# A minibinder against a bacterial archease domain

The target is a bacterial archease domain-containing protein.

Target sequence: MAQKGYGYRYLEEIISGDAAFEVYAEDLDRLFELSAEAMFGIMTDLKSIVAEESEELKLESSSLEELLYLYLSELIYLKDVQSMIYSKFDVAISGEYILNGVVGGQRAESLKQPPSIDIKAVTYYRFKIQKVAGGYRAVVVIDL

Starting binder: MKKLEKEFFILLKAIQKHFISFAEFVKKKGGKISEEDSKMFSENMSFQLKRAEKLYKKIKKNK

Co-folded model of the target and the binder:
């Protein structure tokens, strides 16, 4: 019963040219992981992406919302720099606040079909994390 | 072009997008943004500019 609410869903766009999603997770690690999954899911079906390569990342921030903003932004940056499409996300958050993560994916050039949609930036619009019964909820809007 | 220079260019473009995104956000709020919003933007920009400085120093040392 409690597990039925965890996951992400895409929201109706409020601003043309954007994509929005809502995440509901049991803990912060999963909130961040599901947020990354939702974001990259805008570009492609993640089940079609083989995690052939991985990379570690470490981020630090004074607030949880800033940390999520930085995490998602870092993933977009790495996607562009490494020419990767990511499909596997491992996150461990500690202290207030340090993120240690691993991202896995596939080089974009090795895909049989390139993604038709690009993700360009995380926006500040509606960006929020809320502690709720049974876990955490986040809303994120991505510029396409 | 060298790998580091490509990374630096990509980072500069990302910084530009963050700035534009915040400017659009401020515009939609009619200039009514919270201190929290301003702090979040400032901290993100500080992080990105620090990374840009590190990359620039690496590029100079490899010349």
């Amino acid at each position: 019963m409690a597990q039925k609410g965890y996951g992400y869903r895409y929201l109706e766009e409020i601003i043309s040219g954007d994509a929005a999603f809502e995440v509901y997770a049991e803990d912060l690690d999963r909130l961040f992981e599901l947020s990354a999954e939702a974001m990259f899911g805008i570009m492609t079906d993640l089940k079609s992406i083989v995690a052939e390569e991985s990379e570690e990342l470490k981020l630090e921030s004074s607030s949880l919302e800033e940390l999520l903003y930085l995490y998602l932004s870092e993933l977009i940056y790495l996607k562009d720099v490494q020419s990767m499409i990511y499909s596997k996300f491992d996150v461990a958050i500690s202290g207030e606040y340090i993120l240690n993560g691993v991202v896995g994916g596939q080089r974009a050039e090795s895909l049989k079909q390139p993604p038709s949609i690009d993700i360009k930036a995380v926006t500040y619009y509606r960006f929020k994390i809320q502690k709720v019964a049974g876990g955490y909820r986040a809303v994120v809007v991505i510029d396409l | 072009m060298k790998k580091l220079e490509k990374e630096f260019f990509i980072l500069l473009k990302a910084i530009q997008k963050h700035f534009i995104s915040f400017a659009e956000f401020v515009k939609k709020k009619g200039g009514k943004i919270s201190e929290e919003d301003s702090k979040m933007f400032s901290e993100n920009m500080s992080f990105q500019l620090k990374r840009a400085e590190k990359l620039y120093k690496k590029i100079k040392k490899n010349k």

Every structure and binding effect here is computed, and would take experiments to confirm.

## Contacts along the two helices

In the Glu7Tyr and Phe22Leu variant, the binder's predicted hold on the target is weaker. Originally, its first helix rests Glu7 against target Val81 and Phe22 against target Tyr124. The variant has no reliable placement, so we cannot blame either swap. The starting binder remains our template, the best design so far.

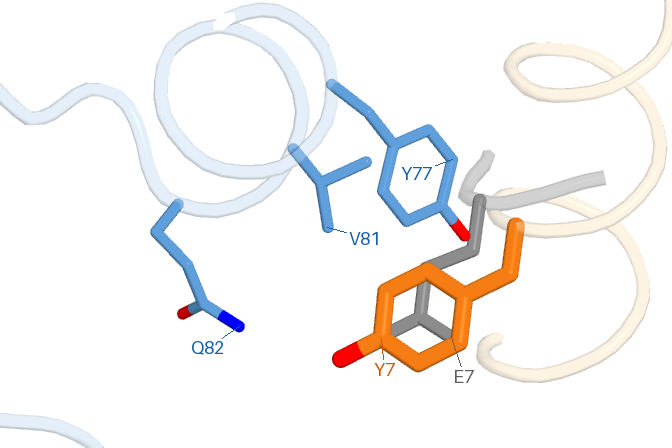
Glu7Tyr near target Tyr77, Val81 and Gln82, with the old side chain gray, the new one orange and target residues blue. Here and below, any dashes link polar atoms that lie close in one sampled model; the text follows the consensus of the predictions, so the two can differ.

When Glu7Gly and Lys17Arg enter the template, predicted binding holds steady. Glycine trades the Val81 contact for a backbone hydrogen bond to target Tyr77. Arginine still touches target Lys120, but loses lysine's contact with Ala121 and salt bridge to Asp143. Either these contacts matter little or the changes cancel, and we keep the template.

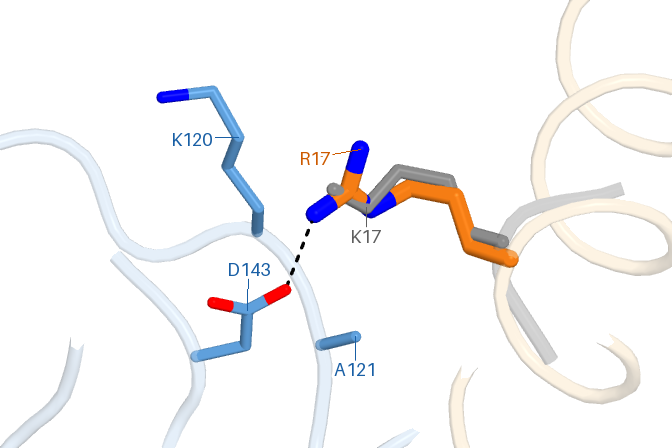
Lys17Arg near target Lys120, Ala121 and Asp143.

The Glu7Asp and Phe47Met variant loses predicted affinity. One swap shortens the acid beside target Val81; the other replaces a second-helix ring lying against target Leu59 and Leu70 with a flexible chain. The docking becomes uncertain, leaving the cause open.

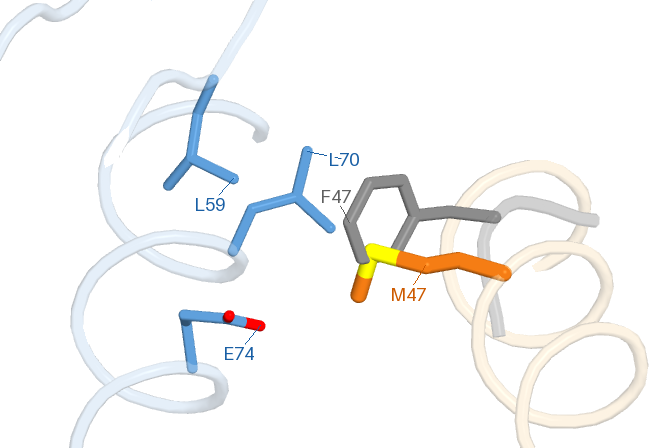
Phe47Met near target Leu59, Leu70 and Glu74.

With Phe41Leu and Phe47Trp, the modelled hold is weaker. We have removed a ring that met target Tyr124 and enlarged the one beside the target's leucines. Either could disturb the fit, but there is no dependable complex to inspect.

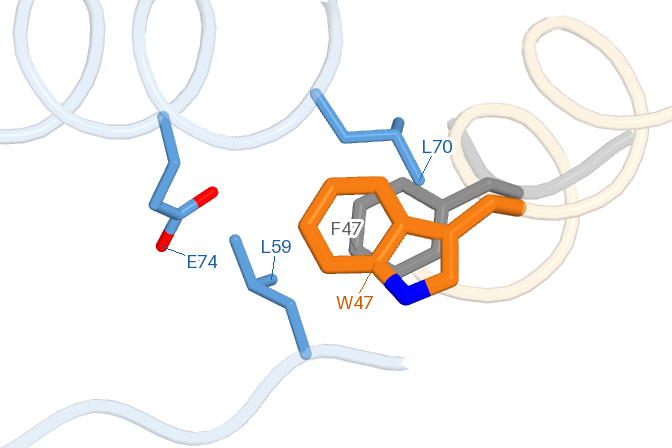
Phe47Trp near target Leu59, Leu70 and Glu74.

When Glu43Leu and Arg51Gln are introduced, predicted binding declines. Glu43 hydrogen-bonded to target Ser62, though close to the like-charged Glu66. Arg51 formed a salt bridge with target Glu74 and leaned on Tyr77. Losing those polar partnerships may outweigh any relief from repulsion, although this variant's placement is also unresolved.

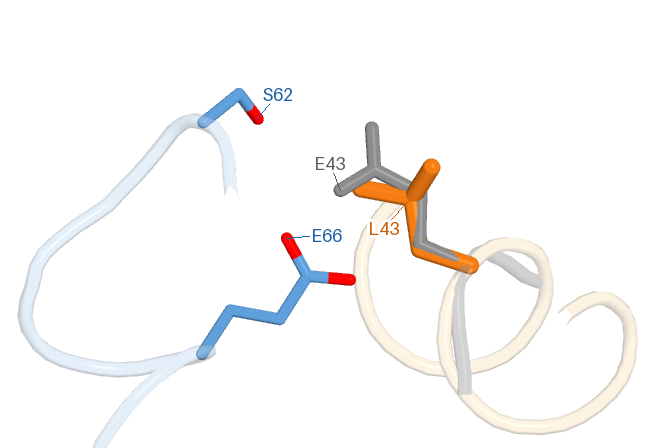
Glu43Leu near target Ser62 and Glu66, with the variant laid onto the earlier design's pose.

The Phe47Val variant keeps its predicted affinity. Valine still reaches target Leu70 but lets go of Leu59, and binder Met40 loses touch with target Tyr69. A smaller hydrophobic side chain apparently suffices here, but with no gain, Phe47 stays.

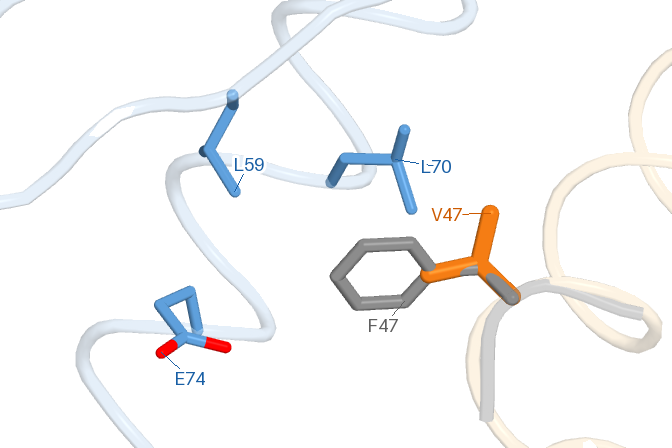
Phe47Val near target Leu59, Leu70 and Glu74.

In the Lys6Tyr and His18Asn variant, the computed hold is weaker. Lys6 had no steady partner, while His18 both touched and hydrogen-bonded to target Tyr69. It is tempting to blame the histidine's loss, but paired swaps and an uncertain pose do not allow that.

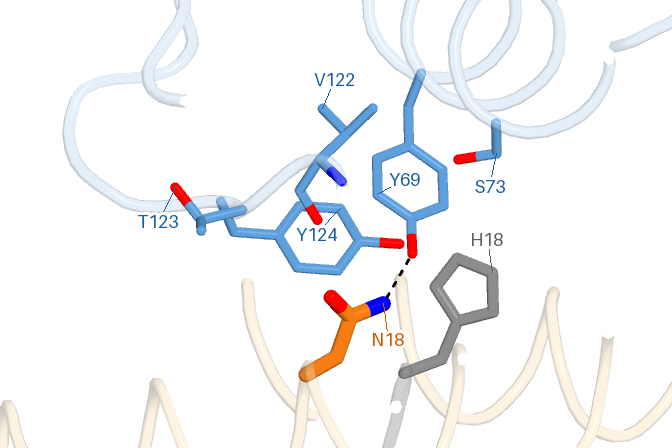
His18Asn near target Tyr69, Ser73, Val122, Thr123 and Tyr124.

## Around target Tyr77 and Tyr124

When we introduce Leu11Thr, predicted binding improves. Leucine lay against target Tyr77, whereas the smaller, more polar threonine only grazes it. Elsewhere, binder Lys6 gains a hydrogen bond to target Ser83. Less bulk may let the helix settle differently, though the contacts do not fully explain the gain. This becomes the template.

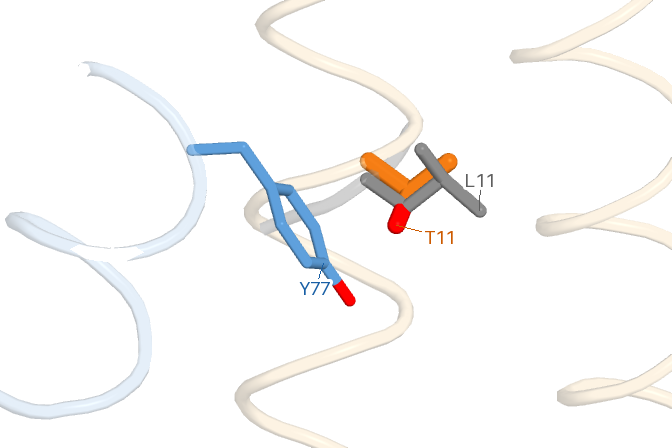
Leu11Thr beside target Tyr77.

The Phe41Leu and Asn44Gln variant loses predicted affinity. Glutamine preserves asparagine's contact with target Tyr69, but leucine hardly reaches target Tyr124, and the binder's Lys6 hydrogen bond disappears. Poorer coverage of Tyr124 is one plausible cause.

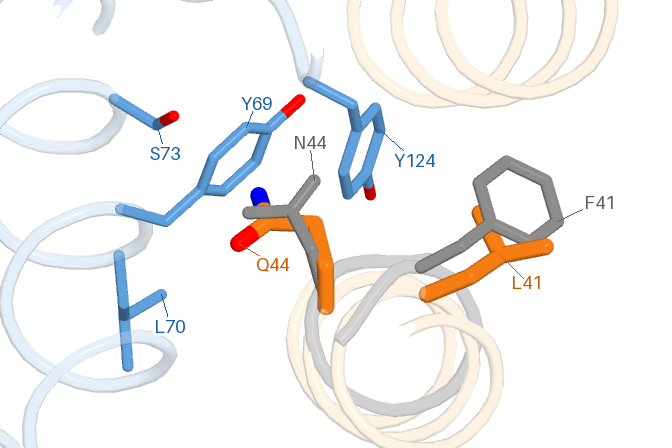
Asn44Gln and Phe41Leu near target Tyr69, Leu70, Ser73 and Tyr124.

In the Phe25Glu and Phe41Leu variant, the predicted hold is weaker. This time leucine does reach target Tyr124, but Glu25 leaves it for Tyr125, and the Lys6 bond again goes. Trading away both rings probably suits this aromatic patch poorly. Every variant carrying Phe41Leu has fallen back, though none tests it alone.

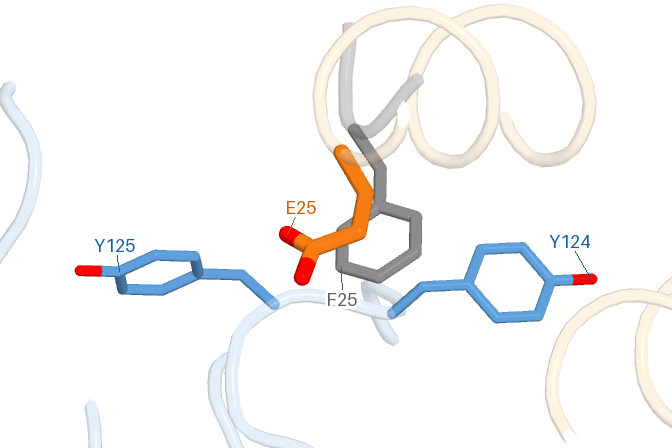
Phe25Glu near target Tyr124 and Tyr125.

When Ala14Phe and Gln48Tyr enter the template, predicted binding improves. Neither original residue had a steady partner. Now Phe14 lies against target Ser73, Ile76 and Tyr77, while Tyr48, from the other helix, meets Ser73 and Tyr77 and hydrogen-bonds to Glu74, including its backbone. Binder Thr11 also gains a hydrogen bond to Tyr77, although some other first-helix contacts lapse.

The rings seem to fill unused space along the target's helix. We carry both forward, without knowing which contributes more.

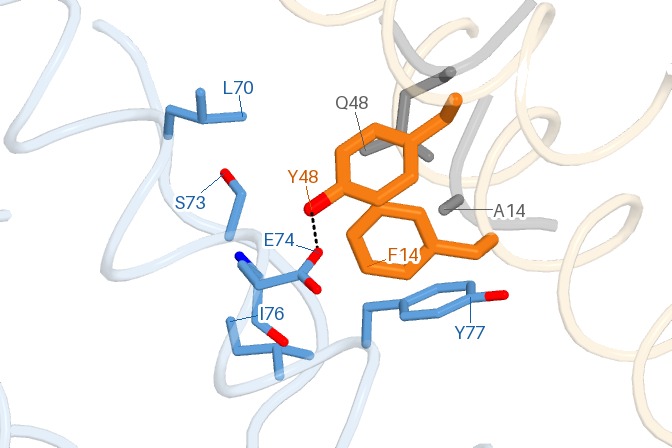
Gln48Tyr and Ala14Phe near target Leu70, Ser73, Glu74, Ile76 and Tyr77.

The Phe14Tyr and Phe47Tyr variant loses a great deal of predicted affinity. Tyr14 keeps target Ile76 and Tyr77 but loses Ser73, while Tyr47 retains both target leucines. Why such a large drop? Each swap adds a hydroxyl that finds no hydrogen bond to the target, and burying one could be costly. The contacts alone do not settle it.

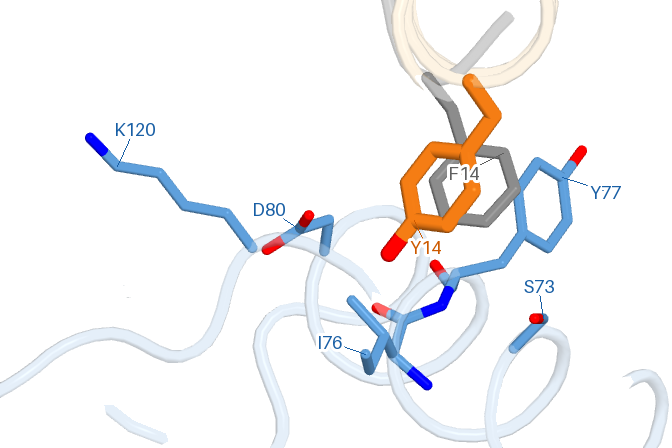
Phe14Tyr near target Ser73, Ile76, Tyr77, Asp80 and Lys120.

In the Phe14Lys variant, the modelled hold is weaker. Lysine keeps target Tyr77 and forms a salt bridge with Asp80, but gives up Ser73 and Ile76. This single swap suggests that nonpolar coverage is worth more here than a new charge pair.

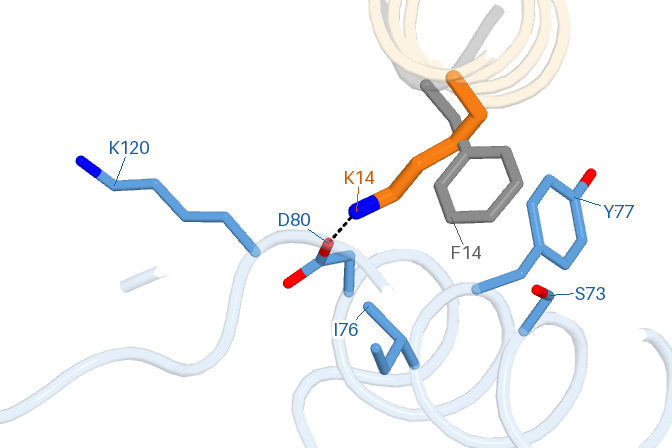
Phe14Lys near target Ser73, Ile76, Tyr77, Asp80 and Lys120.

When His18Asn and Phe25Tyr are introduced, predicted binding improves. In the template, His18 touches target Tyr69 and hydrogen-bonds to Tyr124; asparagine merely brushes Tyr69 and Ala121. Tyr25 keeps phenylalanine's contacts with target Tyr124 and Tyr125. Meanwhile, binder Phe41 gains a backbone hydrogen bond to Tyr124, and Lys17 regains target Lys120, while a few second-helix contacts are lost.

The binder may be seating better around Tyr124, and both swaps join the template. Notice that His18Asn fared poorly with Lys6Tyr, so its partner or background evidently matters.

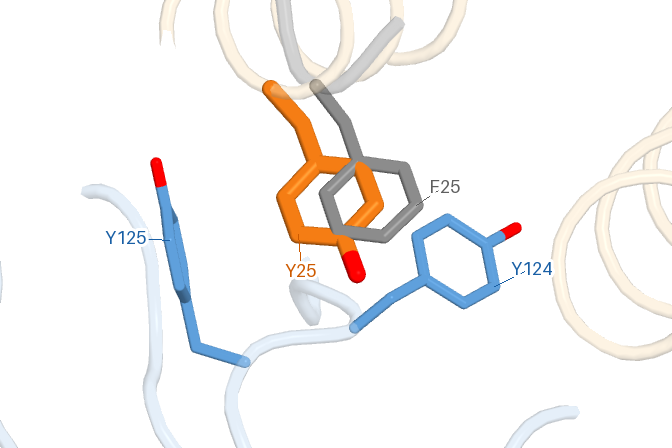
Phe25Tyr near target Tyr124 and Tyr125.

## Beside the target's acidic residues

The Ile10Tyr variant suffers a large loss of predicted affinity. Isoleucine sat against target Asp80 and Val81. Tyrosine keeps both, reaches Tyr77 and hydrogen-bonds to Asp80, which looks attractive locally. But binder Glu7 loses Val81, and Phe41 loses its backbone bond to Tyr124. The larger ring may shift the whole binder.

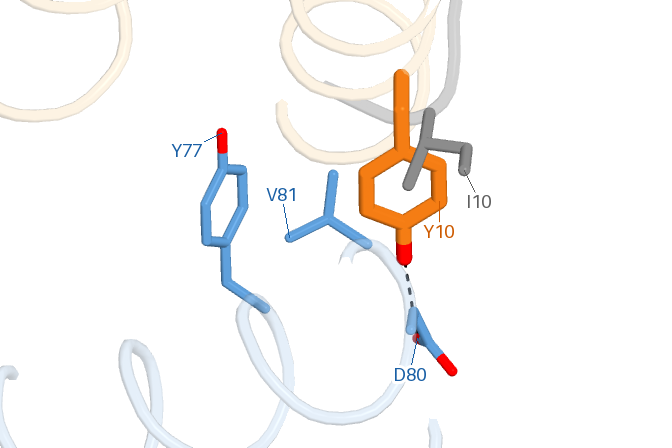
Ile10Tyr near target Tyr77, Asp80 and Val81.

In the Lys6Arg and Lys17Tyr variant, the predicted hold is weaker. Where Lys6 had no steady partner, arginine hydrogen-bonds to the backbone of target Val81. Tyr17 touches target Lys120 and Ala121, but cannot replace lysine's salt bridge, which in this template is with Asp80. That lost charge may be the cost, though neither swap is isolated.

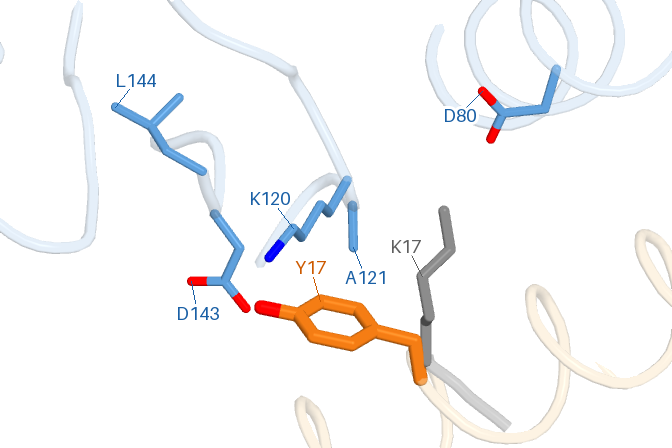
Lys17Tyr near target Asp80, Lys120, Ala121, Asp143 and Leu144.

When Glu36Met is introduced, predicted binding holds steady. The swap removes a negative charge close to target Glu65, and methionine only skims Glu66. That repulsion seems to cost little, and the template stays.

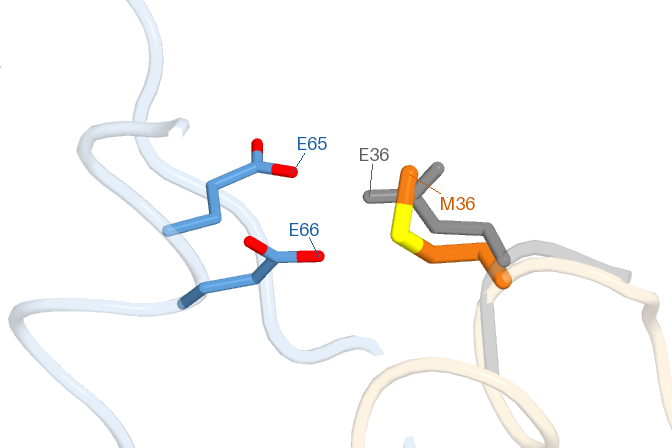
Glu36Met near target Glu65 and Glu66.

## The whole interface

The best design carries Leu11Thr, Ala14Phe, His18Asn, Phe25Tyr and Gln48Tyr. It has a confidently modelled interface and is predicted to bind far better than the starting binder.

Final binder: MKKLEKEFFITLKFIQKNFISFAEYVKKKGGKISEEDSKMFSENMSFYLKRAEKLYKKIKKNK

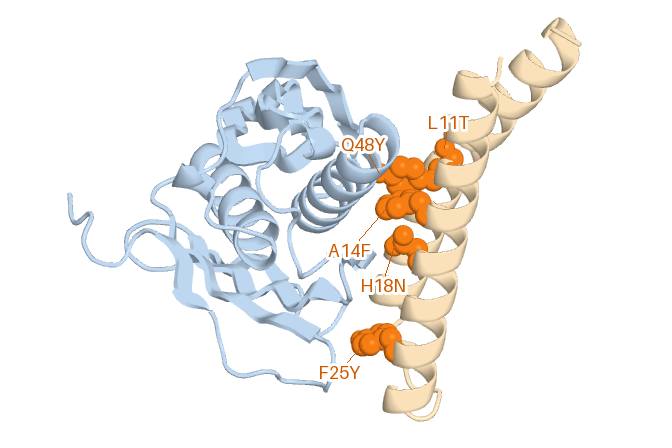
The final complex, with the target pale blue, the binder pale orange and side chains that differ from the start as orange spheres.

So what does this target want? Around its Tyr77, the predictions favor a nonpolar ring at binder position 14, together with a tyrosine at 48 that can hydrogen-bond to target Glu74. Beside them, they favor a small polar threonine at 11 and a compact hydrophobic isoleucine at 10.

Around target Tyr124, they favor keeping the binder's rings at 22, 25 and 41, with Tyr25 accompanied by Asn18, though that evidence comes from paired swaps. Binder Met40 also covers this patch, but was never varied. Position 47 accepts phenylalanine or valine against target Leu70. Positive charges at 17 and 51 pair with target Asp80 and Glu74 and look worth retaining.

The predictions argue against tyrosine at 10, lysine at 14, and tyrosines at 14 and 47 together. Here, a new hydrogen bond or salt bridge is not expected to help if it costs the surrounding fit.